The target was the chemoreceptor zinc-binding domain-containing protein from Pseudomonadota.

Target sequence: MQFLRRVLGSHRASSAAPPLALYDSAAAPDSRPADTLLAALDIDAAINAHERWKDRLMDYLEGRTTVGLDPAQVRRADQSALGRWLHGVGGELLGDQPAYPLLVARYQYFHEQAATLVELAQQGEWDRAVQVLNGGYRYGSSQVVLLLKELKRGLA

Starting minibinder: ESVYRRIMRKMVENPEEAFEILEEYFDNPDIDPEELAEKFKEKVGFTEEEVDYLVENYEDLFGDDDDDGGSQMYNFLLALLEYYRRR

In silico complex, binder last:
Amino acid sequence: MQFLRRVLGSHRASSAAPPLALYDSAAAPDSRPADTLLAALDIDAAINAHERWKDRLMDYLEGRTTVGLDPAQVRRADQSALGRWLHGVGGELLGDQPAYPLLVARYQYFHEQAATLVELAQQGEWDRAVQVLNGGYRYGSSQVVLLLKELKRGLA
Amino acid sequence: ESVYRRIMRKMVENPEEAFEILEEYFDNPDIDPEELAEKFKEKVGFTEEEVDYLVENYEDLFGDDDDDGGSQMYNFLLALLEYYRRR
């Protein structure tokens, strides 16, 4: 696993974990120095989940999977990792931010476009599928990522 | 603070230990959820409540079926790895 070895080597060069005394004497358990970092990492994880979801859809469309997709299931924006985050932890952390309702709506739109894309591909309507892929699917995805990044900037 | 947020904070505070456990999971995705949770207790300092939370929500946190965009834990740890790579 060269990727993990390379990453772990970097962290080892940082002189390892904090000293035990740092945990015992300096830290109060209710300290919040990482709250902004935690939220930023949650948003980065949400972006990663979205990109991985798209990768799986492309694998299907390009014939790299044997399991079919049900467009009705693809349309459900509340079952993906990002979707569950939006309706759960993300809402708890960021639900009062102005961009949040729009992010939820754009994610639903993205899933509607993804479902249409899958339907058209299954029907053999490839020209129309490509139009959706390069149109609403692409724009929906870009808007989701843009709004996640806007939420992340709002943390600072 | 939710139990989810507490366990994520502990992983941010102990990134090398969290990465070791992720690697063990990757090498054996069929690992018993209670065994994996015990590693988080031992190496990252999860409480019994946090261990119970991880086991009860294991499929949502570590599920390897990719029909939903991957597990929350995996995507969070990827984000954490990237953060430390840029440091």
């Amino acid at each position: 696993m060269q990727f993990l070895r390379r990453v772990l080597g970097s962290h080892r060069a940082s002189s390892a974990a904090p000293p035990l005394a740092l945990y015992d004497s300096a830290a109060a358990p209710d300290s919040r120095p990482a709250d902004t970092l935690l939220a930023a990492l949650d948003i980065d994880a949400a972006i990663n989940a979205h990109e991985r979801w798209k990768d799986r859809l492309m694998d299907y469309l390009e014939g790299r999977t044997t399991v079919g997709l049900d467009p009705a299931q693809v349309r459900r924006a509340d079952q993906s990792a990002l979707g569950r985050w939006l309706h759960g932890v993300g809402g708890e952390l960021l639900g009062d931010q102005p961009a949040y309702p729009l992010l939820v709506a754009r994610y639903q739109y993205f899933h509607e476009q993804a479902a249409t894309l899958v339907e058209l591909a299954q029907q053999g309507e490839w020209d129309r599928a490509v139009q959706v892929l390069n149109g609403g699917y692409r724009y929906g995805s870009s808007q989701v990522v843009l709004l996640l990044k806007e939420l992340k900037r709002g943390l600072a | 603070e939710s139990v989810y947020r507490r366990i994520m904070r502990k992983m941010v505070e102990n990134p090398e230990e969290a990465f070791e456990i992720l690697e063990e999971y990757f090498d054996n995705p069929d690992i018993d959820p209670e065994e994996l949770a015990e590693k988080f207790k031992e190496k990252v300092g999860f409480t019994e409540e946090e261990v119970d939370y991880l086991v009860e929500n294991y499929e949502d946190l570590f599920g390897d079926d990719d029909d939903d965009g991957g597990s929350q834990m995996y995507n969070f740890l990827l984000a954490l790895l990237e953060y430390y790579r840029r440091r």

Every structure and outcome here came from computation, and none from measurement.

The first variant changed binder glutamate 23 to serine, aspartate 60 to glycine and alanine 79 to glycine, and it behaved in the predictions as a compromised binder. Glu23 had rested against target Leu4, Ala79 against target Asp44, and Asp60 had grazed target Arg84. The variant could not be placed reliably on the target. Smaller side chains and two new glycines in helices plausibly cost both packing and helix stability, though no single substitution could be blamed.

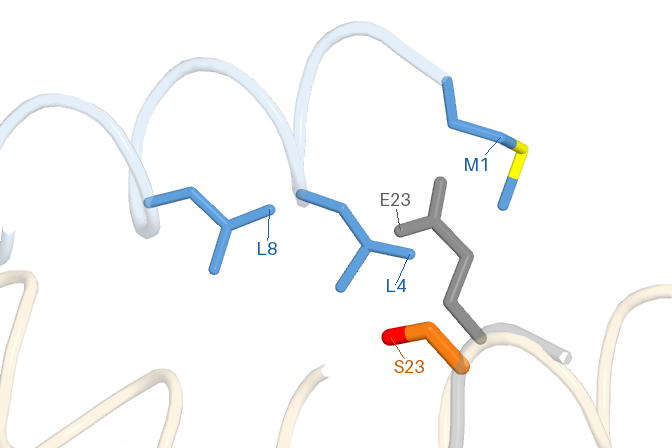
Glutamate 23 to serine, overlaid on the earlier pose, with the old side chain gray, the new one orange, and target Met1, Leu4 and Leu8 blue. Throughout, dashed lines are the polar contacts of just the one model drawn; the text follows the consensus of the predictions, so the two can differ.

Arginine 9 to leucine, applied to the starting design, yielded a tighter predicted binder. In helix 1, Arg9 had formed a salt bridge with target Asp35 and leaned on target Leu38, whereas Leu9 lay against target Ala34. The binder shifted, its Gln72 gaining a hydrogen bond to target Asp42 and its Phe26 leaving target Met1, so the benefit may have come from the new seating as much as from leucine itself. This became the current lead.

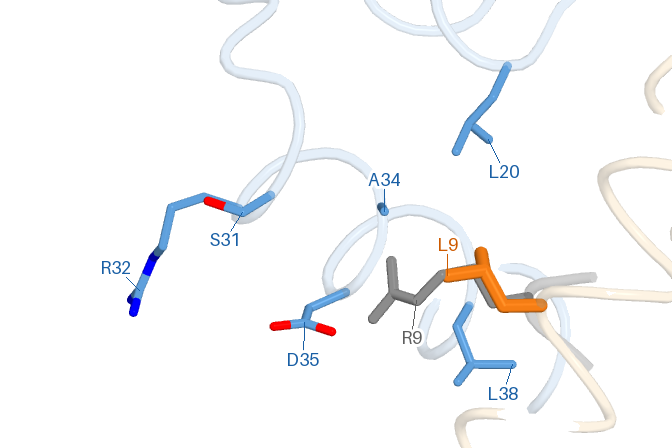
Arginine 9 to leucine, with target Ala34, Asp35 and Leu38.

Modeling suggested that, upon changing methionine 8 to lysine and asparagine 75 to aspartate, the binder gained affinity. Lys8 kept methionine's contact with target Leu38 and added a salt bridge to target Asp42, as suits a long carbon chain with a charged tip. In helix 5, Asp75 stayed against target Ala45, Asn48 and Ala49, adding a backbone hydrogen bond with Asn48 and a salt bridge to target Arg52. Either new charge pair may have outweighed the contacts that binder Tyr4 lost as the pose moved. Both substitutions were carried forward.

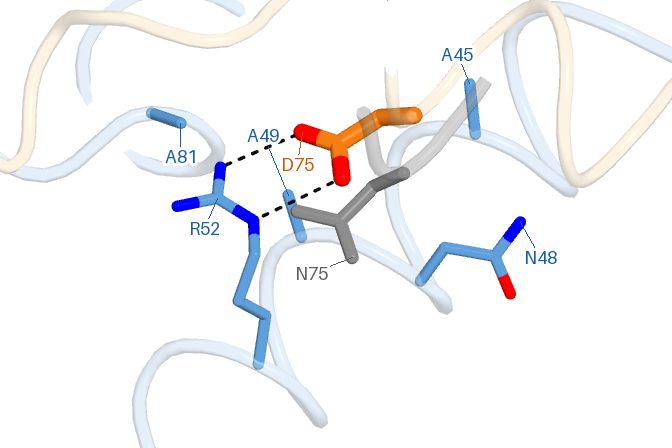
Asparagine 75 to aspartate, with target Ala45, Asn48, Ala49 and Arg52.

The next step combined glutamate 13 to aspartate, aspartate 75 to asparagine and leucine 81 to tyrosine, and the predicted interaction was essentially unaffected. Binder position 13 had no stable contact either way. Asn75 gave up the bridge to target Arg52 but kept the packing and backbone hydrogen bond, while position 81 moved from target Val7 to Leu4. New contacts from binder helix 2 to target Phe3 and Val7 may have offset the missing bridge. The current lead stayed.

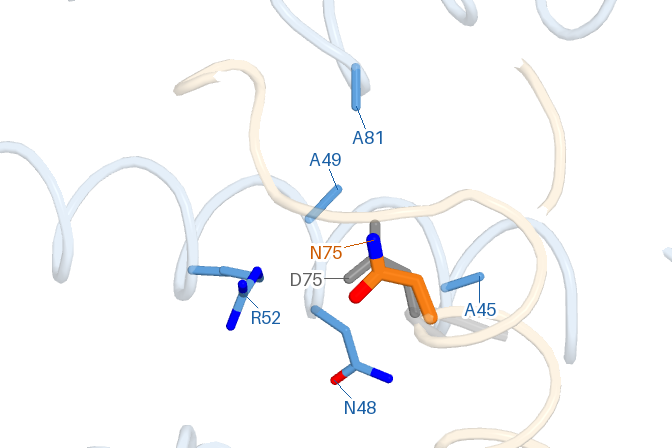
Aspartate 75 to asparagine, with target Ala45, Asn48, Ala49 and Arg52.

Glutamate 16 to lysine, compared with the current lead, produced equivalent modeled binding. Glu16, in helix 2, had no lasting partner, and Lys16 only brushed target Tyr23. The position was probably too peripheral for a charge reversal to matter, and the substitution was not kept.

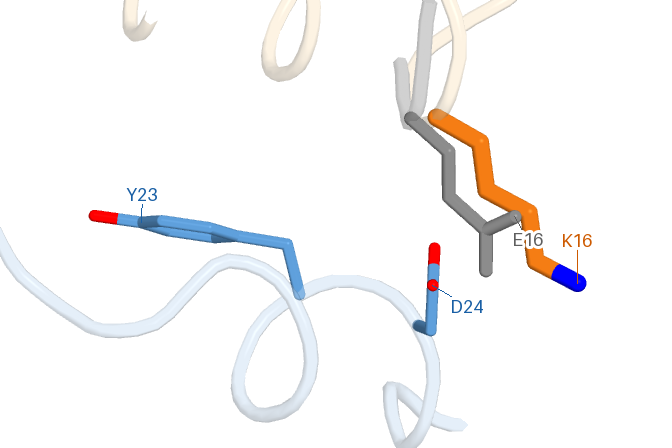
Glutamate 16 to lysine near target Tyr23 and Asp24, with the old binder overlaid on the new pose.

As for changing leucine 9 back to arginine, it left predicted affinity about as it was. Leu9, by then resting on target Leu38, gave way to the original salt bridge with target Asp35. Binder Asp68 also gained a bridge to target Arg84, while binder Ala79 lost touch with target Ala45. Leucine's earlier advantage therefore seemed to depend on the surrounding sequence, but it remained in the current lead.

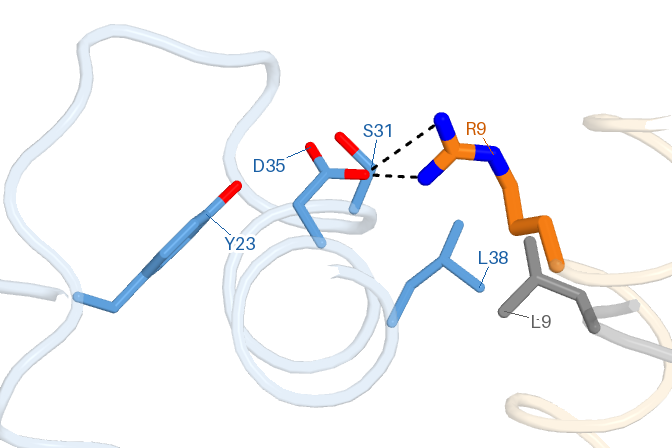
Leucine 9 to arginine, with target Asp35 and Leu38.

The glycine 70 to glutamine variant behaved in the model as a binder equivalent to the current lead. This loop residue skimmed target Arg52 as glycine, and both Arg52 and Arg84 as glutamine. There was apparently room for a side chain but no firm partner for this one, and glycine stayed.

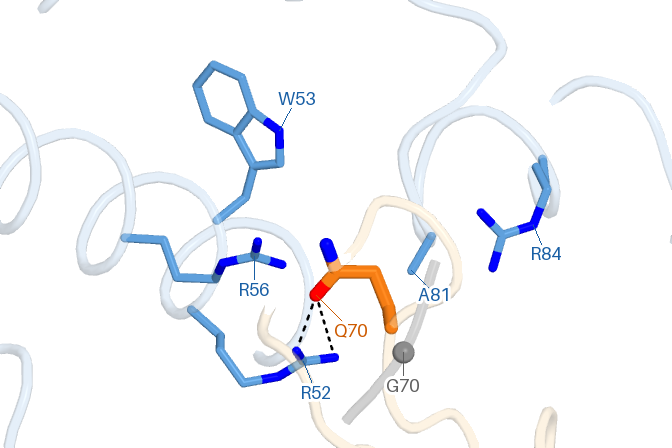
Glycine 70 to glutamine, with target Arg52 and Arg84.

Tyrosine 74 to arginine yielded a binder predicted to match the current lead. The ring, on helix 5, had lain against target Phe3 and Arg52, whereas arginine found no consistent contact in the shifted pose. Those ring contacts seemed dispensable, though the substitution was not adopted.

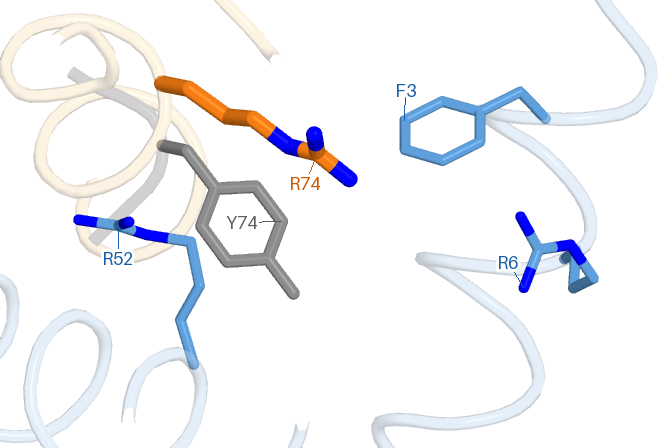
Tyrosine 74 to arginine, with target Phe3, Arg6 and Arg52.

Modeling suggested that, upon changing leucine 9 to valine, valine 12 to leucine and glutamate 13 to proline, the binder lost a great deal of affinity. Leu9 had touched target Leu38, Val12 had sat at the fringe of target Leu37, Leu38 and Leu41, and Glu13 had no steady partner. No trustworthy pose emerged to explain the loss. Valine's lower helix propensity, crowding at position 12 or proline's constraint on the loop could each have contributed. All three were dropped.

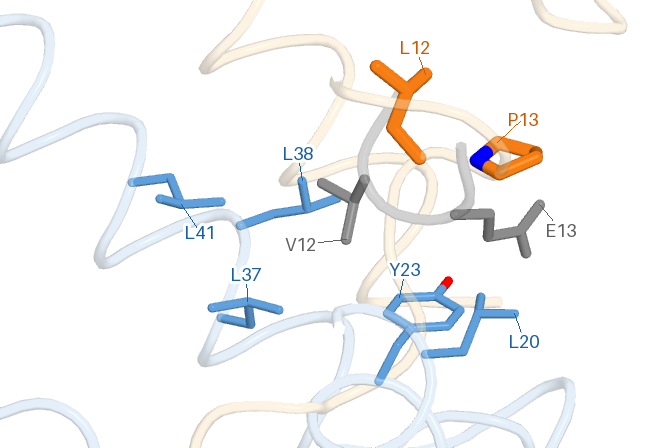
Valine 12 to leucine and glutamate 13 to proline, overlaid on the earlier pose near target Leu37, Leu38 and Leu41.

With phenylalanine 19 to leucine and phenylalanine 76 to methionine, the predicted interaction suffered badly. Phe19 had no persistent contact in the current lead, but Phe76 covered target Leu38 and Leu41. The variant's placement was uncertain. A flexible methionine may have covered that hydrophobic patch less well than a ring, or losing Phe19 may have disturbed the binder's own fold. Both phenylalanines were retained.

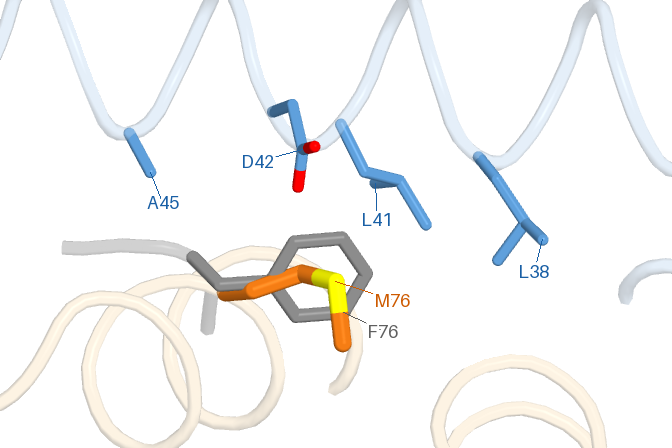
Phenylalanine 76 to methionine, with target Leu38, Leu41, Asp42 and Ala45.

Leucine 9 to glutamate, aspartate 68 to alanine and aspartate 75 to isoleucine together produced far looser predicted binding than the current lead. The old residues had contacted target Leu38, Trp53 and the patch around Asn48 and Arg52, respectively, and the variant found no convincing pose. Isoleucine could not replace Asp75's salt bridge, and Glu9 may have been repelled by target Asp35, but the step did not separate these effects. None was kept.

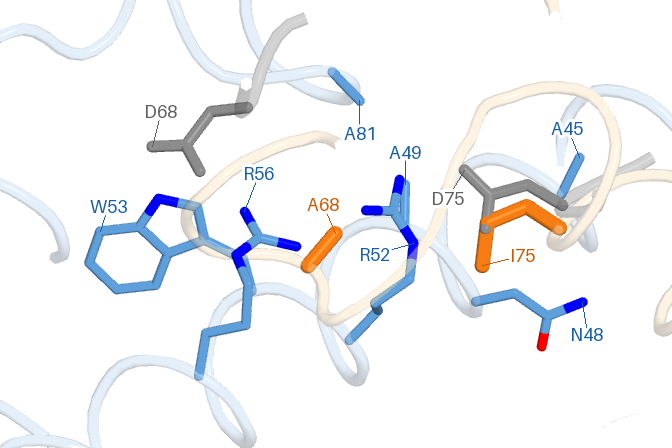
Aspartate 75 to isoleucine and aspartate 68 to alanine, overlaid on the earlier pose near target Asn48, Arg52 and Trp53.

As for aspartate 60 to tryptophan with aspartate 75 to histidine, the pair weakened predicted affinity. Position 60 went from no stable contact to a glancing one with target Arg84. His75 still sat against target Ala45, Asn48, Ala49 and Arg52, but without the salt bridge or backbone hydrogen bond, and binder Tyr74 came away from Arg52. Packing alone perhaps could not replace those polar contacts, although tryptophan may have shared the blame. The current lead stood.

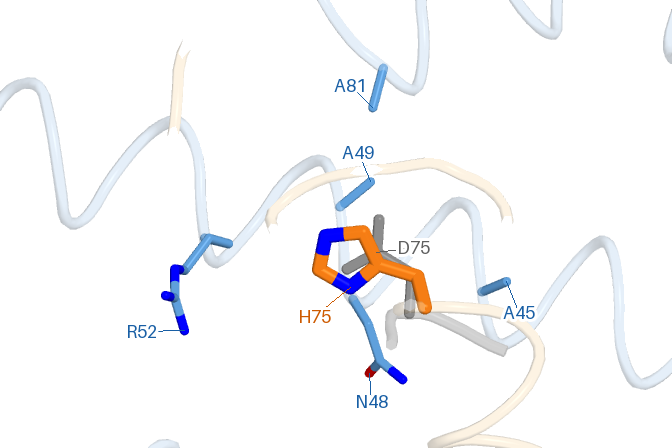
Aspartate 75 to histidine, with target Ala45, Asn48, Ala49 and Arg52.

The alanine 79 to leucine variant behaved as a severely compromised binder in the predictions. Leucine touched the same target residues as alanine, Asp44 and Ala45, but the binder moved: its Asp75 lost contact with target Ala45 and Ala49, and its Tyr74 with target Arg52. The larger side chain probably wedged helix 5 away from the target, and new contacts around binder helix 1 did not make up for it. Alanine was kept.

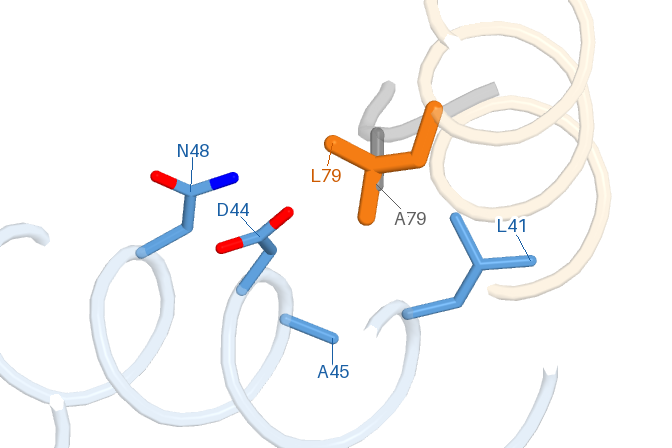
Alanine 79 to leucine, with target Leu41, Asp44, Ala45 and Asn48.

Aspartate 27 to valine, applied to the current lead, yielded a binder of about the same computed affinity. Neither residue, in helix 2, held a steady target contact. Binder Tyr74 lost its contacts with target Phe3 and Arg52 as the pose shifted, again suggesting that they contributed little. The substitution was set aside.

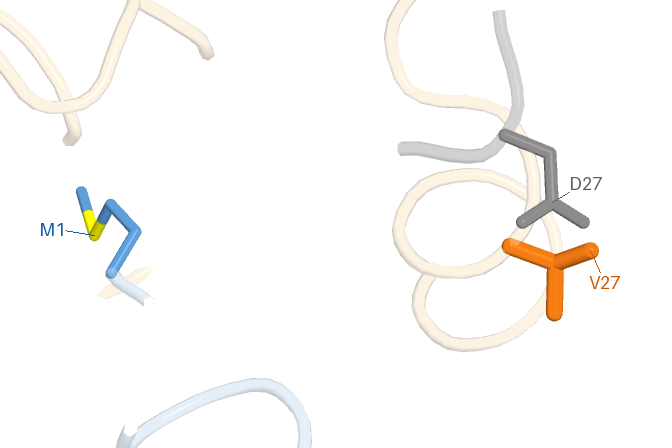
Aspartate 27 to valine, with target Met1.

Modeling suggested that, upon changing phenylalanine 26 to leucine, aspartate 60 to glutamate and leucine 81 to phenylalanine, the binder gained affinity. Leu26 kept the contact with target Leu4. In helix 4, Glu60, one carbon longer than aspartate, reached target Arg84 and made a new salt bridge. Phe81 spread across target Leu4, Val7 and Leu8, where leucine had met only Val7. The swap of large and small side chains may have fitted this hydrophobic stretch better, though the step alone could not assign credit. All three entered the current lead.

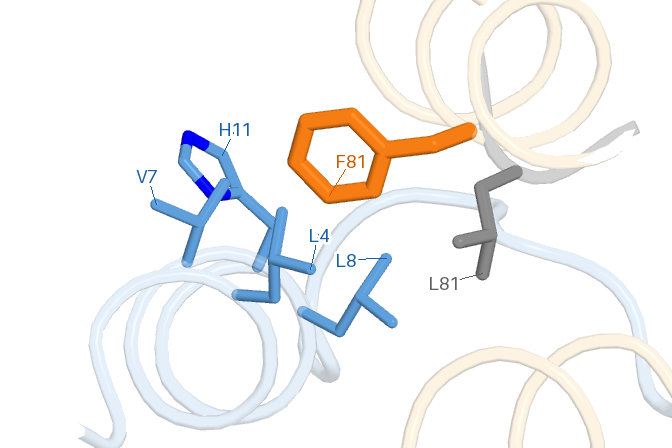
Leucine 81 to phenylalanine, with target Leu4, Val7, Leu8 and His11.

When leucine 26 was changed back to phenylalanine on its own, the predicted interaction suffered greatly. Leu26 had sat on target Leu4, but the ring went to target Phe3, and binder Leu22 lost Leu4 as well. Extra contacts along binder helix 1 did not compensate. Since earlier leads had carried Phe26, leucine seemed to matter in this particular setting, perhaps because Phe81 left less room for another ring.

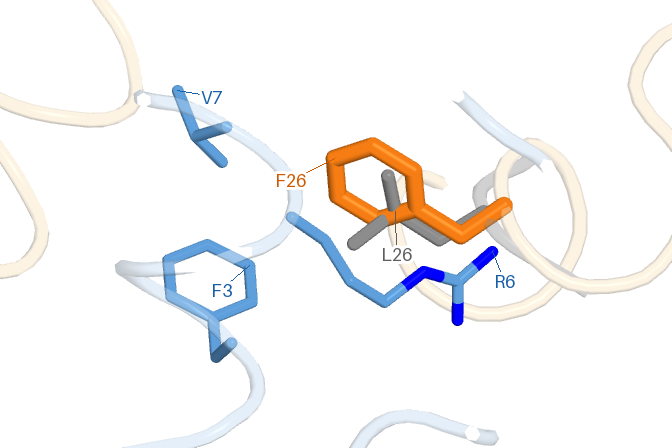
Leucine 26 to phenylalanine near target Phe3, Arg6 and Val7, with the old binder overlaid on the new pose.

Leucine 26 to phenylalanine, aspartate 75 to alanine and phenylalanine 81 to leucine produced much looser modeled binding than the current lead. Phe26 touched target Met1 and Leu4, and Leu81 still reached target Leu4, Val7 and Leu8. Ala75, however, kept only target Ala45, losing Asn48, Ala49 and the Arg52 bridge. Binder Glu60 also lost target Arg84, and binder Leu22 lost target Leu4. Trimming position 75 was a plausible cause, but so was restoring Phe26. The variant was discarded.

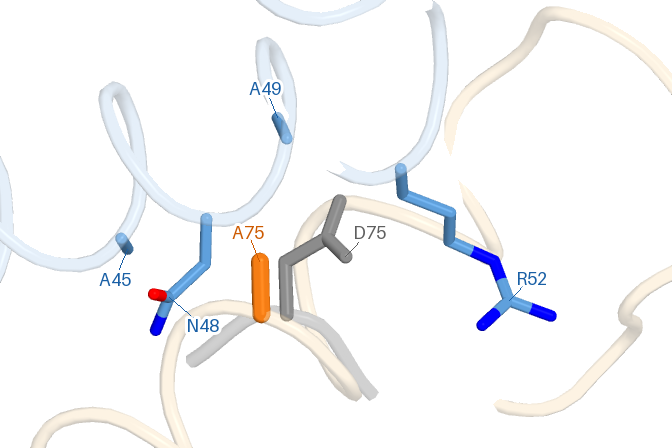
Aspartate 75 to alanine, with target Ala45, Asn48, Ala49 and Arg52.

As for threonine 47 to aspartate with aspartate 68 to glutamate, these loop substitutions left predicted affinity much as it was. Position 47 had no lasting target contact in either form. Position 68 traded faint contacts with target Arg56, Gln79, Ser80 and Ala81 for faint ones with Gln79 and Arg84. Binder Glu60's bridge to target Arg84 and binder Gly70's backbone hydrogen bond to target Arg52 both disappeared, suggesting that neither was essential. The pair was not carried forward.

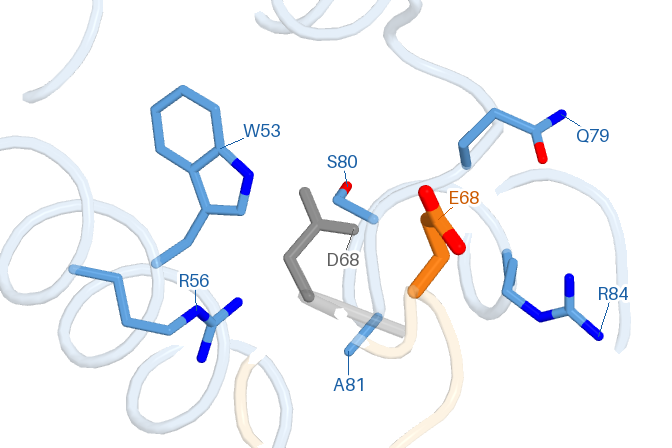
Aspartate 68 to glutamate, with target Arg56, Gln79, Ser80, Ala81 and Arg84.

The best design overall carried Lys8, Leu9, Leu26, Glu60, Asp75 and Phe81. It had a confidently modeled interface and was predicted to bind far better than the starting design.

Final sequence: ESVYRRIKLKMVENPEEAFEILEEYLDNPDIDPEELAEKFKEKVGFTEEEVDYLVENYEELFGDDDDDGGSQMYDFLLALFEYYRRR

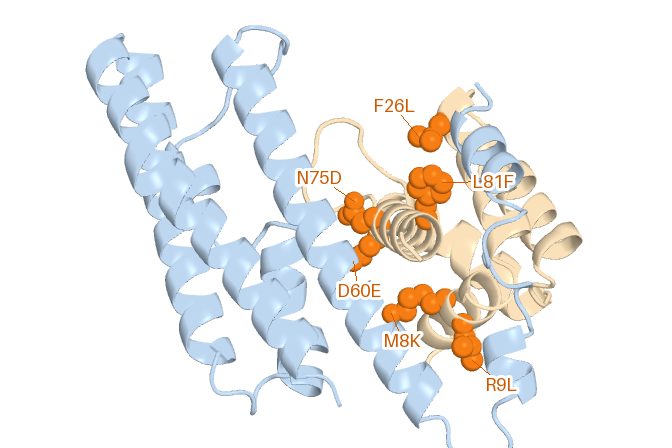
The final complex, with the target pale blue, the binder pale orange and the side chains that differ from the start as orange spheres.

For this target, the predictions favored a binder whose helix 5 lay close against the surface, with a small alanine at 79 facing target Asp44 and Ala45, and with Phe76, Leu80 and Tyr83 covering the patch of target Leu37, Leu38 and Leu41. At binder position 75 they favored a short polar residue, with aspartate pairing with target Arg52 and asparagine tolerated. The target's hydrophobic Leu4, Val7 and Leu8 were best met by binder Phe19, Leu22, Leu26 and Phe81. Complementary charges surrounded these patches: binder Arg5 with target Asp35, Lys8 with target Asp42 and, less critically, Glu60 with target Arg84. Binder position 9 accepted leucine or arginine, and positions 16, 27, 47, 70 and 74 tolerated the substitutions tried.

The predictions most clearly disfavored a bulky leucine at binder position 79, and phenylalanine at 26 once Glu60 and Phe81 were present. Glycines in the helices, proline at 13, replacement of Phe19 and Phe76, and histidine, isoleucine or alanine at 75 also looked worth avoiding, although each was tried only alongside other substitutions.